The target is a bacterial PfkB family carbohydrate kinase: MKVLNVGSLNIDHTYQLERIVAPGETITSKQMSVYAGGKGLNQSIAIARAGIEVYHAGKIGIDGQFLIELCNDSGVNSTFIETGVIPTGNAIIQVTSQGQNSIILYPGANRSLDKAWMTKF

The starting binder is a nanobody: DVQLQASGGGSVQAGGSLRLSCVASQNLSGFAFVGWYRQVPGSQRERVALIYSDIAIYAGSVEGRFTISRDNAKNSIYLQMNNLKPEDSAVYYCRAMYINSYWGQGTQVTVSS

Residues are numbered sequentially along each chain, not by an antibody scheme. All structures and binding effects here are computed rather than measured.

The target site has two parts. Its strands present I11, H13 and the stretch from Q31 to A36, while its helices present hydrophobic I45, F66 and L70 among polar N42, basic R49 and acidic E69 and D73. The nanobody meets this surface with all three CDR loops and its framework residues Y37 and R47.

## Y52D/A56E

Can you predict what Y52D/A56E does to target engagement? It probably weakens it greatly, and no reliable complex emerges. In CDR2, Y52 rests against target A36, I45 and L70 and hydrogen-bonds to N42, whereas A56 only grazes target R49. A short, charged aspartate plausibly suits that largely hydrophobic patch poorly, though this variant alone cannot separate the substitutions.

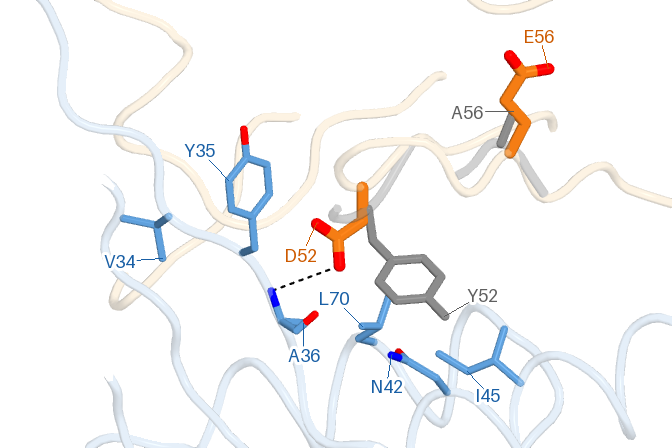
Y52D/A56E near target A36, N42, I45 and L70, with old side chains gray, new ones orange and target residues blue. The close-ups each come from a single predicted structure, whose polar contacts are dashed; only those that persist from model to model count as bonds in the text.

## M97S

What affinity change should we expect from M97S? An increase, making this the baseline. The CDR3 methionine lies against target F66 and E69; serine instead hydrogen-bonds to E69, as does binder S101. A small hydroxyl seems a better partner for that carboxylate.

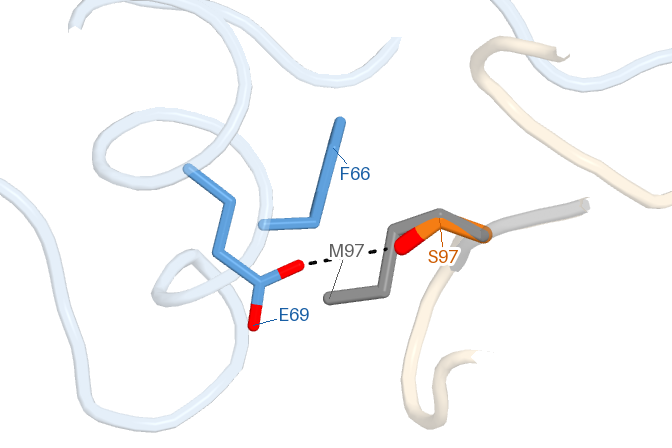
M97S beside target F66 and E69.

## S29D

Is predicted binding lost with S29D? Yes, it declines. In CDR1, S29 touches target Q31 and S33 and hydrogen-bonds to the backbones of M32 and V34. Aspartate keeps only the Q31 contact, and binder S101 loses its bond too. Lacking a hydroxyl to donate, aspartate may unsettle the pairing along this strand.

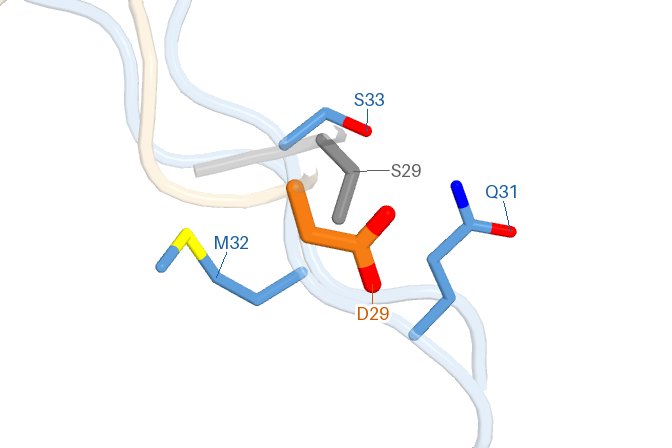
S29D beside target Q31, M32 and S33.

## F33M/R95N

Should we prioritize making F33M/R95N? No, modelled binding falls. In CDR1, methionine keeps phenylalanine's contacts with target E69 and L70 and adds F66. In CDR3, however, asparagine forfeits arginine's salt bridges to target E69 and D73. Lost charge pairing is the likelier cause, though contacts also shift elsewhere.

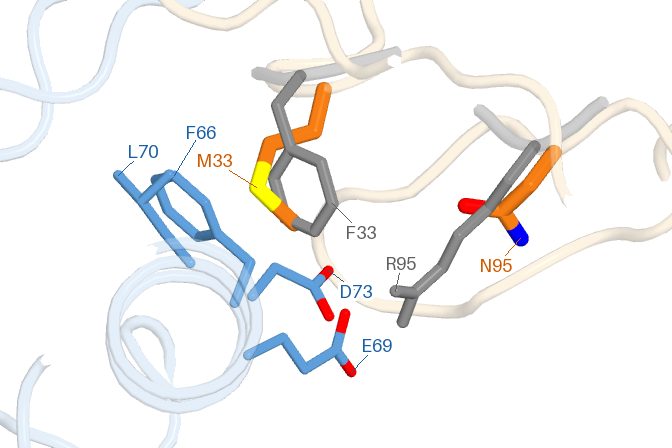
F33M/R95N with target F66, E69, L70 and D73.

## G30A/F33Y

Is G30A/F33Y a predicted improvement or a regression? Neither; it performs on par, and the baseline stays. Binder position 30 still only skims target M32 and V34. Tyrosine keeps the ring's contacts, adds target F66 and hydrogen-bonds to D73, while binder S101 loses its bond. A new hydrogen bond need not bring a net gain.

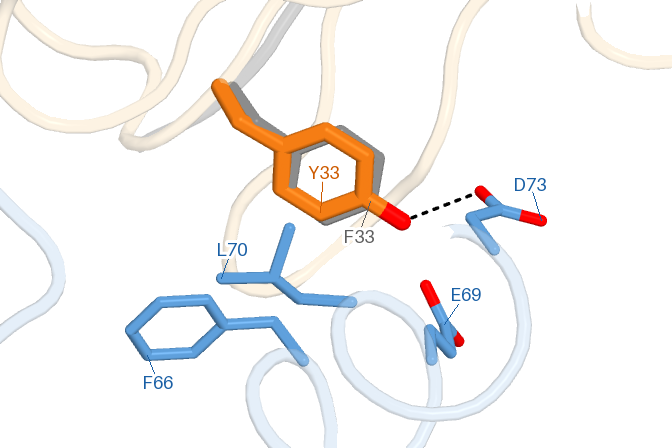
F33Y with target F66, E69, L70 and D73.

## Y98L/I99L

What would you predict for engagement with Y98L/I99L? Probably a steep drop, with no dependable binding pose. In CDR3, Y98 covers target I11, V34 and F66 and hydrogen-bonds to H13, while I99 hardly reaches target D63. Leucine offers neither ring nor hydroxyl, which may leave that patch poorly filled.

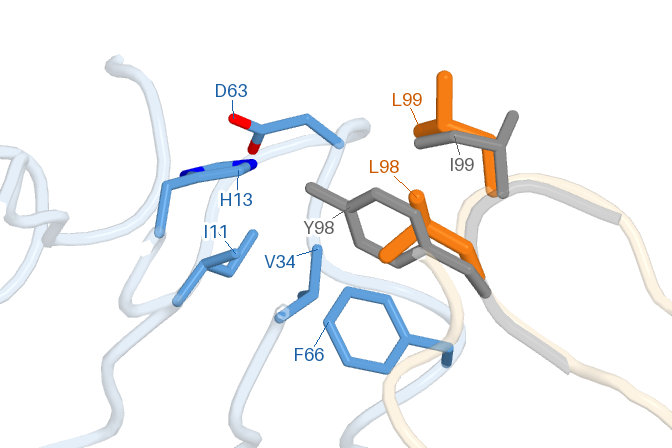
Y98L/I99L with target I11, H13, V34, D63 and F66.

## Y52H/S53F

How is affinity expected to change with Y52H/S53F? It decreases sharply, and the binder cannot be placed confidently. Histidine offers less hydrophobic surface to target I45 and L70. Binder S53 touches target Y35 and hydrogen-bonds to the A36 backbone, where phenylalanine may be too bulky. Either substitution could be responsible.

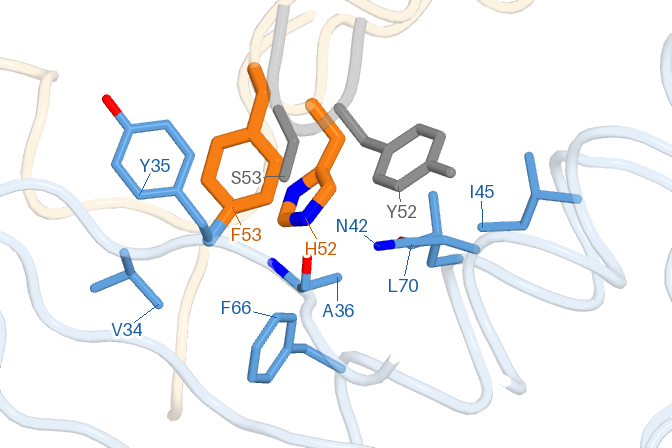
Y52H/S53F near target Y35, A36, N42, I45 and L70.

## S29T/I99Y

Is modelled binding lost with S29T/I99Y? No, it is gained, and both substitutions join the baseline. Threonine keeps serine's strand contacts and adds a hydrogen bond to target Q31. Tyrosine settles against target D63, which isoleucine scarcely reaches. Either or both may help, despite lost contacts from binder I57 and S101.

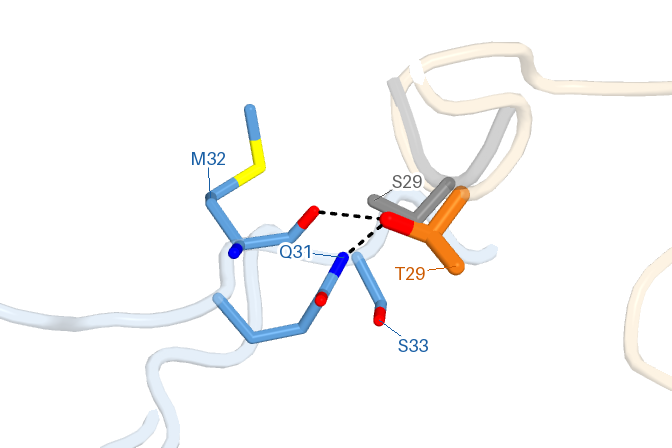
S29T beside target Q31, M32 and S33.

## Y52M

Does Y52M deserve priority? No, predicted binding falls a long way. Methionine still touches target I45 and L70 but loses the hydrogen bond to N42. In this baseline, a flexible hydrophobic chain appears to be a poor substitute for a ring bearing a hydroxyl.

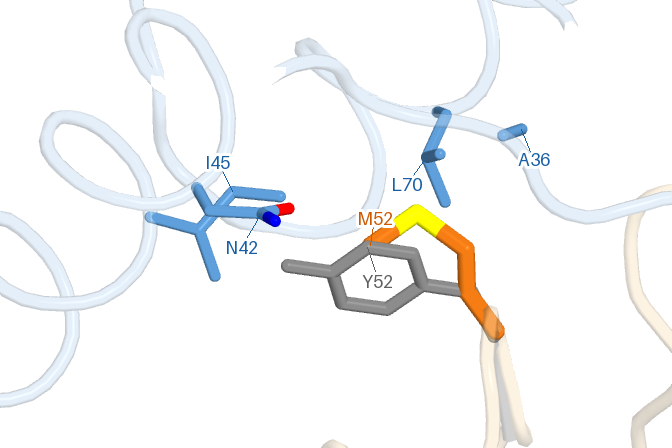
Y52M with target A36, N42, I45 and L70.

## A32I/R95E

Does A32I/R95E improve on the baseline or regress? It is predicted to regress badly, with no credible complex. Glutamate puts a negative charge where arginine pairs with target E69 and D73, so repulsion is likely. In CDR1, isoleucine may also crowd target F66, against which alanine already fits.

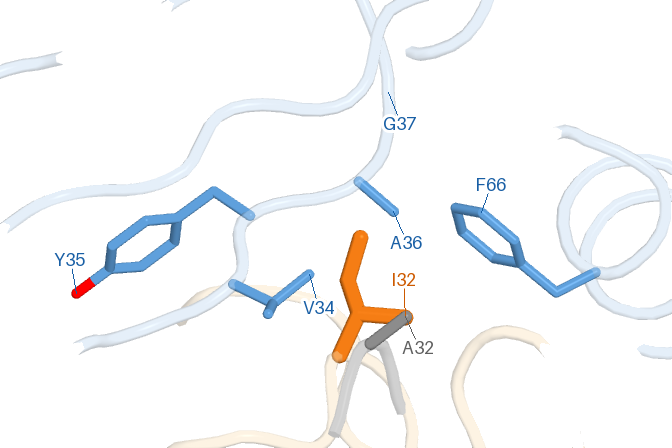
A32I laid onto the earlier design's pose, near target V34, Y35, A36 and F66.

## A56E

Can you predict how A56E alone affects engagement? Probably hardly at all, so the baseline stands. Like alanine, glutamate only brushes target R49 and forms no salt bridge. This points to Y52D as the damaging half of the first variant, although the baseline has since changed.

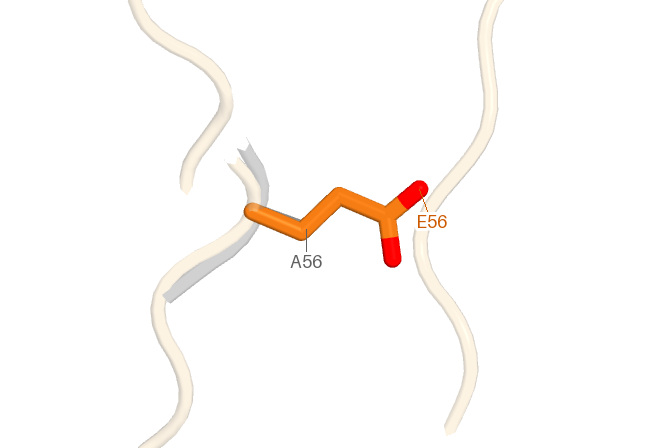
A56E, with no target residue close enough to draw.

## S97G

What is the expected affinity change for S97G? A large decrease. In this baseline serine only grazes target E69, so its direct contact explains little. With glycine, binder Y98 loses target I11, Y99 loses target D63 and L50 loses target L70, although I57 gains target S74. Added flexibility may disturb CDR3.

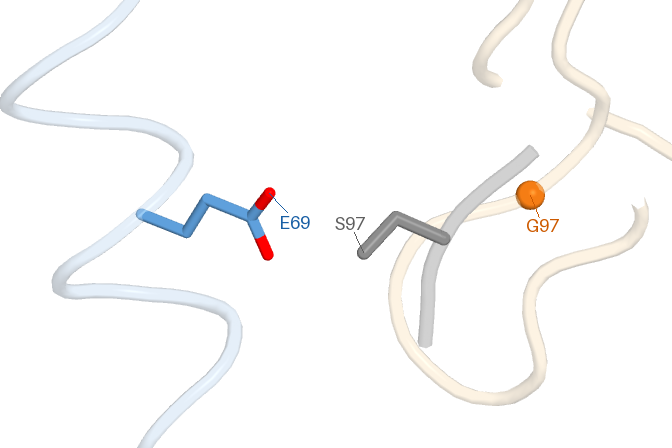
S97G beside target E69.

## G30L/Y98G

Do we lose predicted binding with G30L/Y98G? No, we gain it, and this becomes the baseline. Leucine rests on target M32, which glycine only skims. Removing the Y98 ring vacates the patch around target I11 and H13, but binder Y99 takes over, including the hydrogen bond to H13. Binder I57 also regains target R49. Glycine may let the loop reposition a neighboring tyrosine, which Y98L/I99L lacks, but neither substitution is tested alone.

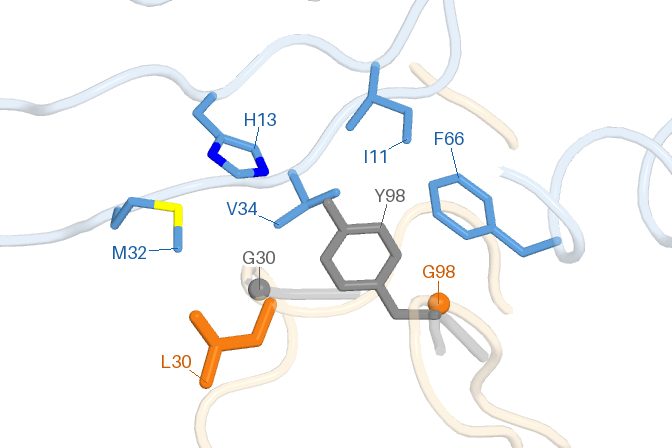
G30L/Y98G with target I11, H13, M32, V34 and F66.

## F33Y/Y52T

Should F33Y/Y52T move up our list? There is no particular reason; computed binding is about unchanged, and the baseline stays. Threonine keeps target L70 but gives up I45 and N42. Tyrosine trades contact with target E69 for a hydrogen bond to D73, and binder I57 gains target S74. These gains may offset the losses, so the N42 bond appears dispensable in some settings.

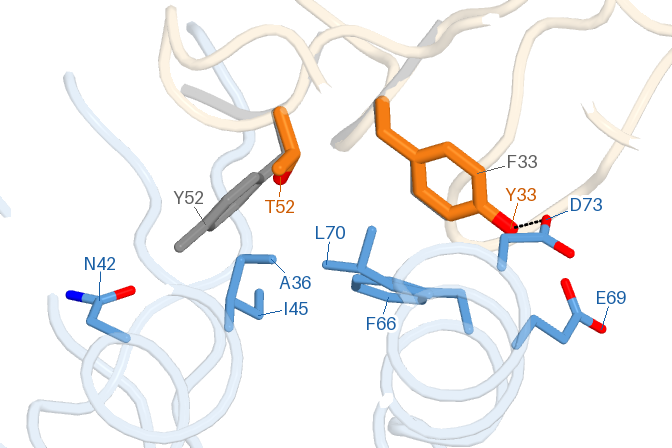
F33Y/Y52T with target N42, I45, E69, L70 and D73.

## T29S/R95T

Is T29S/R95T a step forward or back in modelled binding? A long step back, leaving no trustworthy pose. Serine at binder position 29 makes the same strand contacts in earlier designs, so suspicion falls on R95T. Short, neutral threonine cannot replace the salt bridges to target E69 and D73.

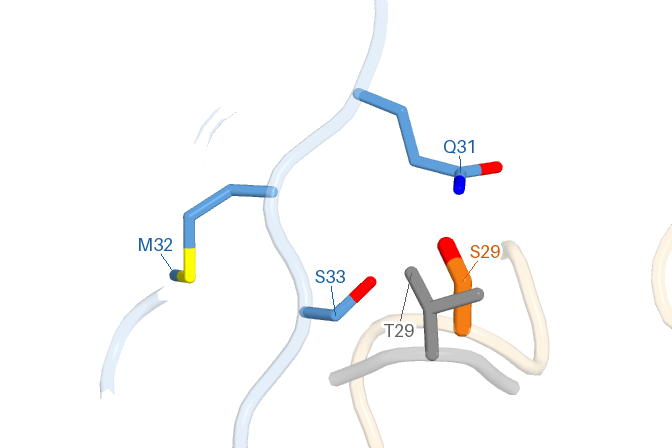
T29S laid onto the earlier design's pose, beside target Q31, M32 and S33.

## F33G/Y99N

What do you predict for engagement with F33G/Y99N? Probably a severe weakening. Glycine abandons the ring's packing against target E69 and L70. Asparagine gives up tyrosine's hold on target I11, H13, V34 and F66, merely brushing D63 and F66. Two aromatic contacts disappear together, and both may matter.

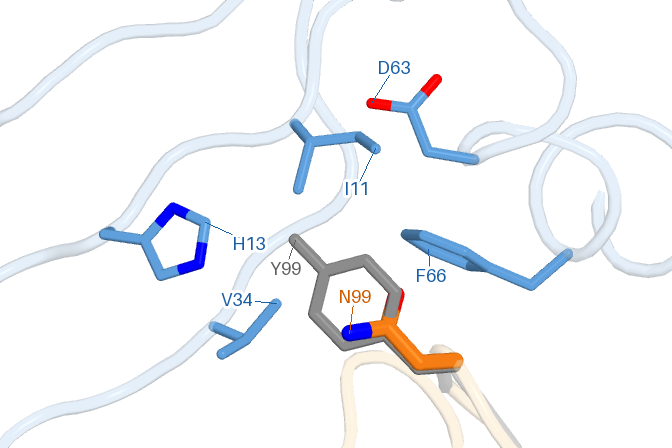
Y99N with target I11, H13, V34, D63 and F66.

## F31Y/S97Q

What change in affinity is expected from F31Y/S97Q? A large decrease, with no convincing complex. In CDR1, F31 scarcely meets target V34, while CDR3's S97 hydrogen-bonds to target E69 in this baseline. Glutamine may be too long to reproduce that geometry, but the contacts do not settle the cause.

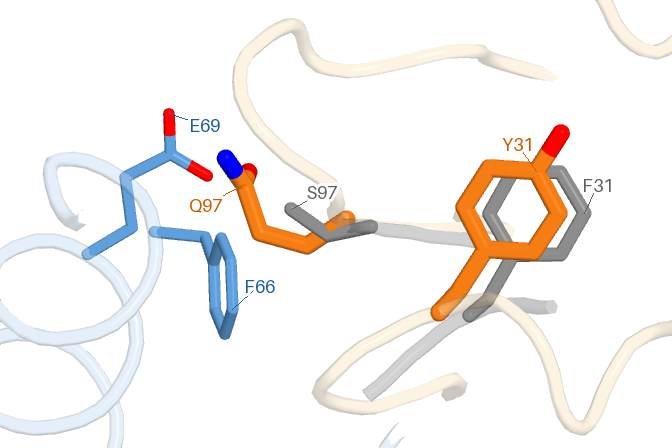
F31Y/S97Q laid onto the earlier design's pose, near target F66 and E69.

## What the predictions favor

The best design carries S29T/G30L/M97S/Y98G/I99Y and is predicted to bind far better than the start: DVQLQASGGGSVQAGGSLRLSCVASQNLTLFAFVGWYRQVPGSQRERVALIYSDIAIYAGSVEGRFTISRDNAKNSIYLQMNNLKPEDSAVYYCRASGYNSYWGQGTQVTVSS

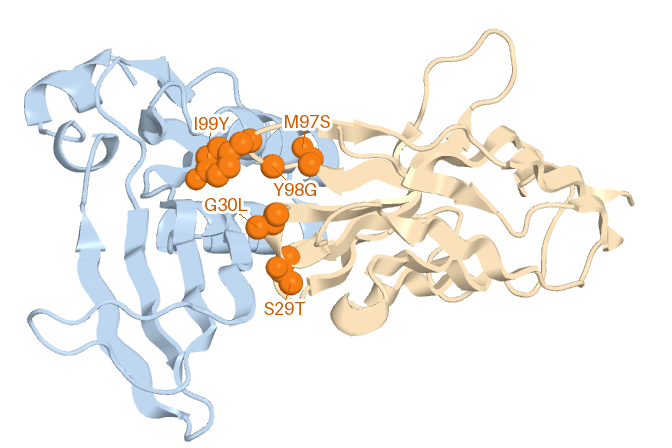
The final complex, with the target pale blue, the binder pale orange and side chains that differ from the start as orange spheres.

At the target's acidic helix, the predictions favor arginine at binder position 95, bridging target E69 and D73, and a small hydroxyl at 97. Framework Y37 and R47 add hydrogen bonds to target D73. Binder A32, L50 and an aromatic residue at 33 cover target F66 and L70. Tyrosine is favored at 52, although threonine is tolerated alongside F33Y.

On the target's strands, they favor threonine or serine at binder position 29, with S53 bonding to the target backbone. They also favor a CDR3 tyrosine reaching target I11, H13, V34 and F66, either from position 98 or, in the best design, from 99 with G98 and L30.

They argue against aspartate at binder positions 29 or 52, methionine at 52 and glycine at 97. Every variant that replaces R95, or leaves the patch around target H13 without a tyrosine, is predicted to bind more weakly.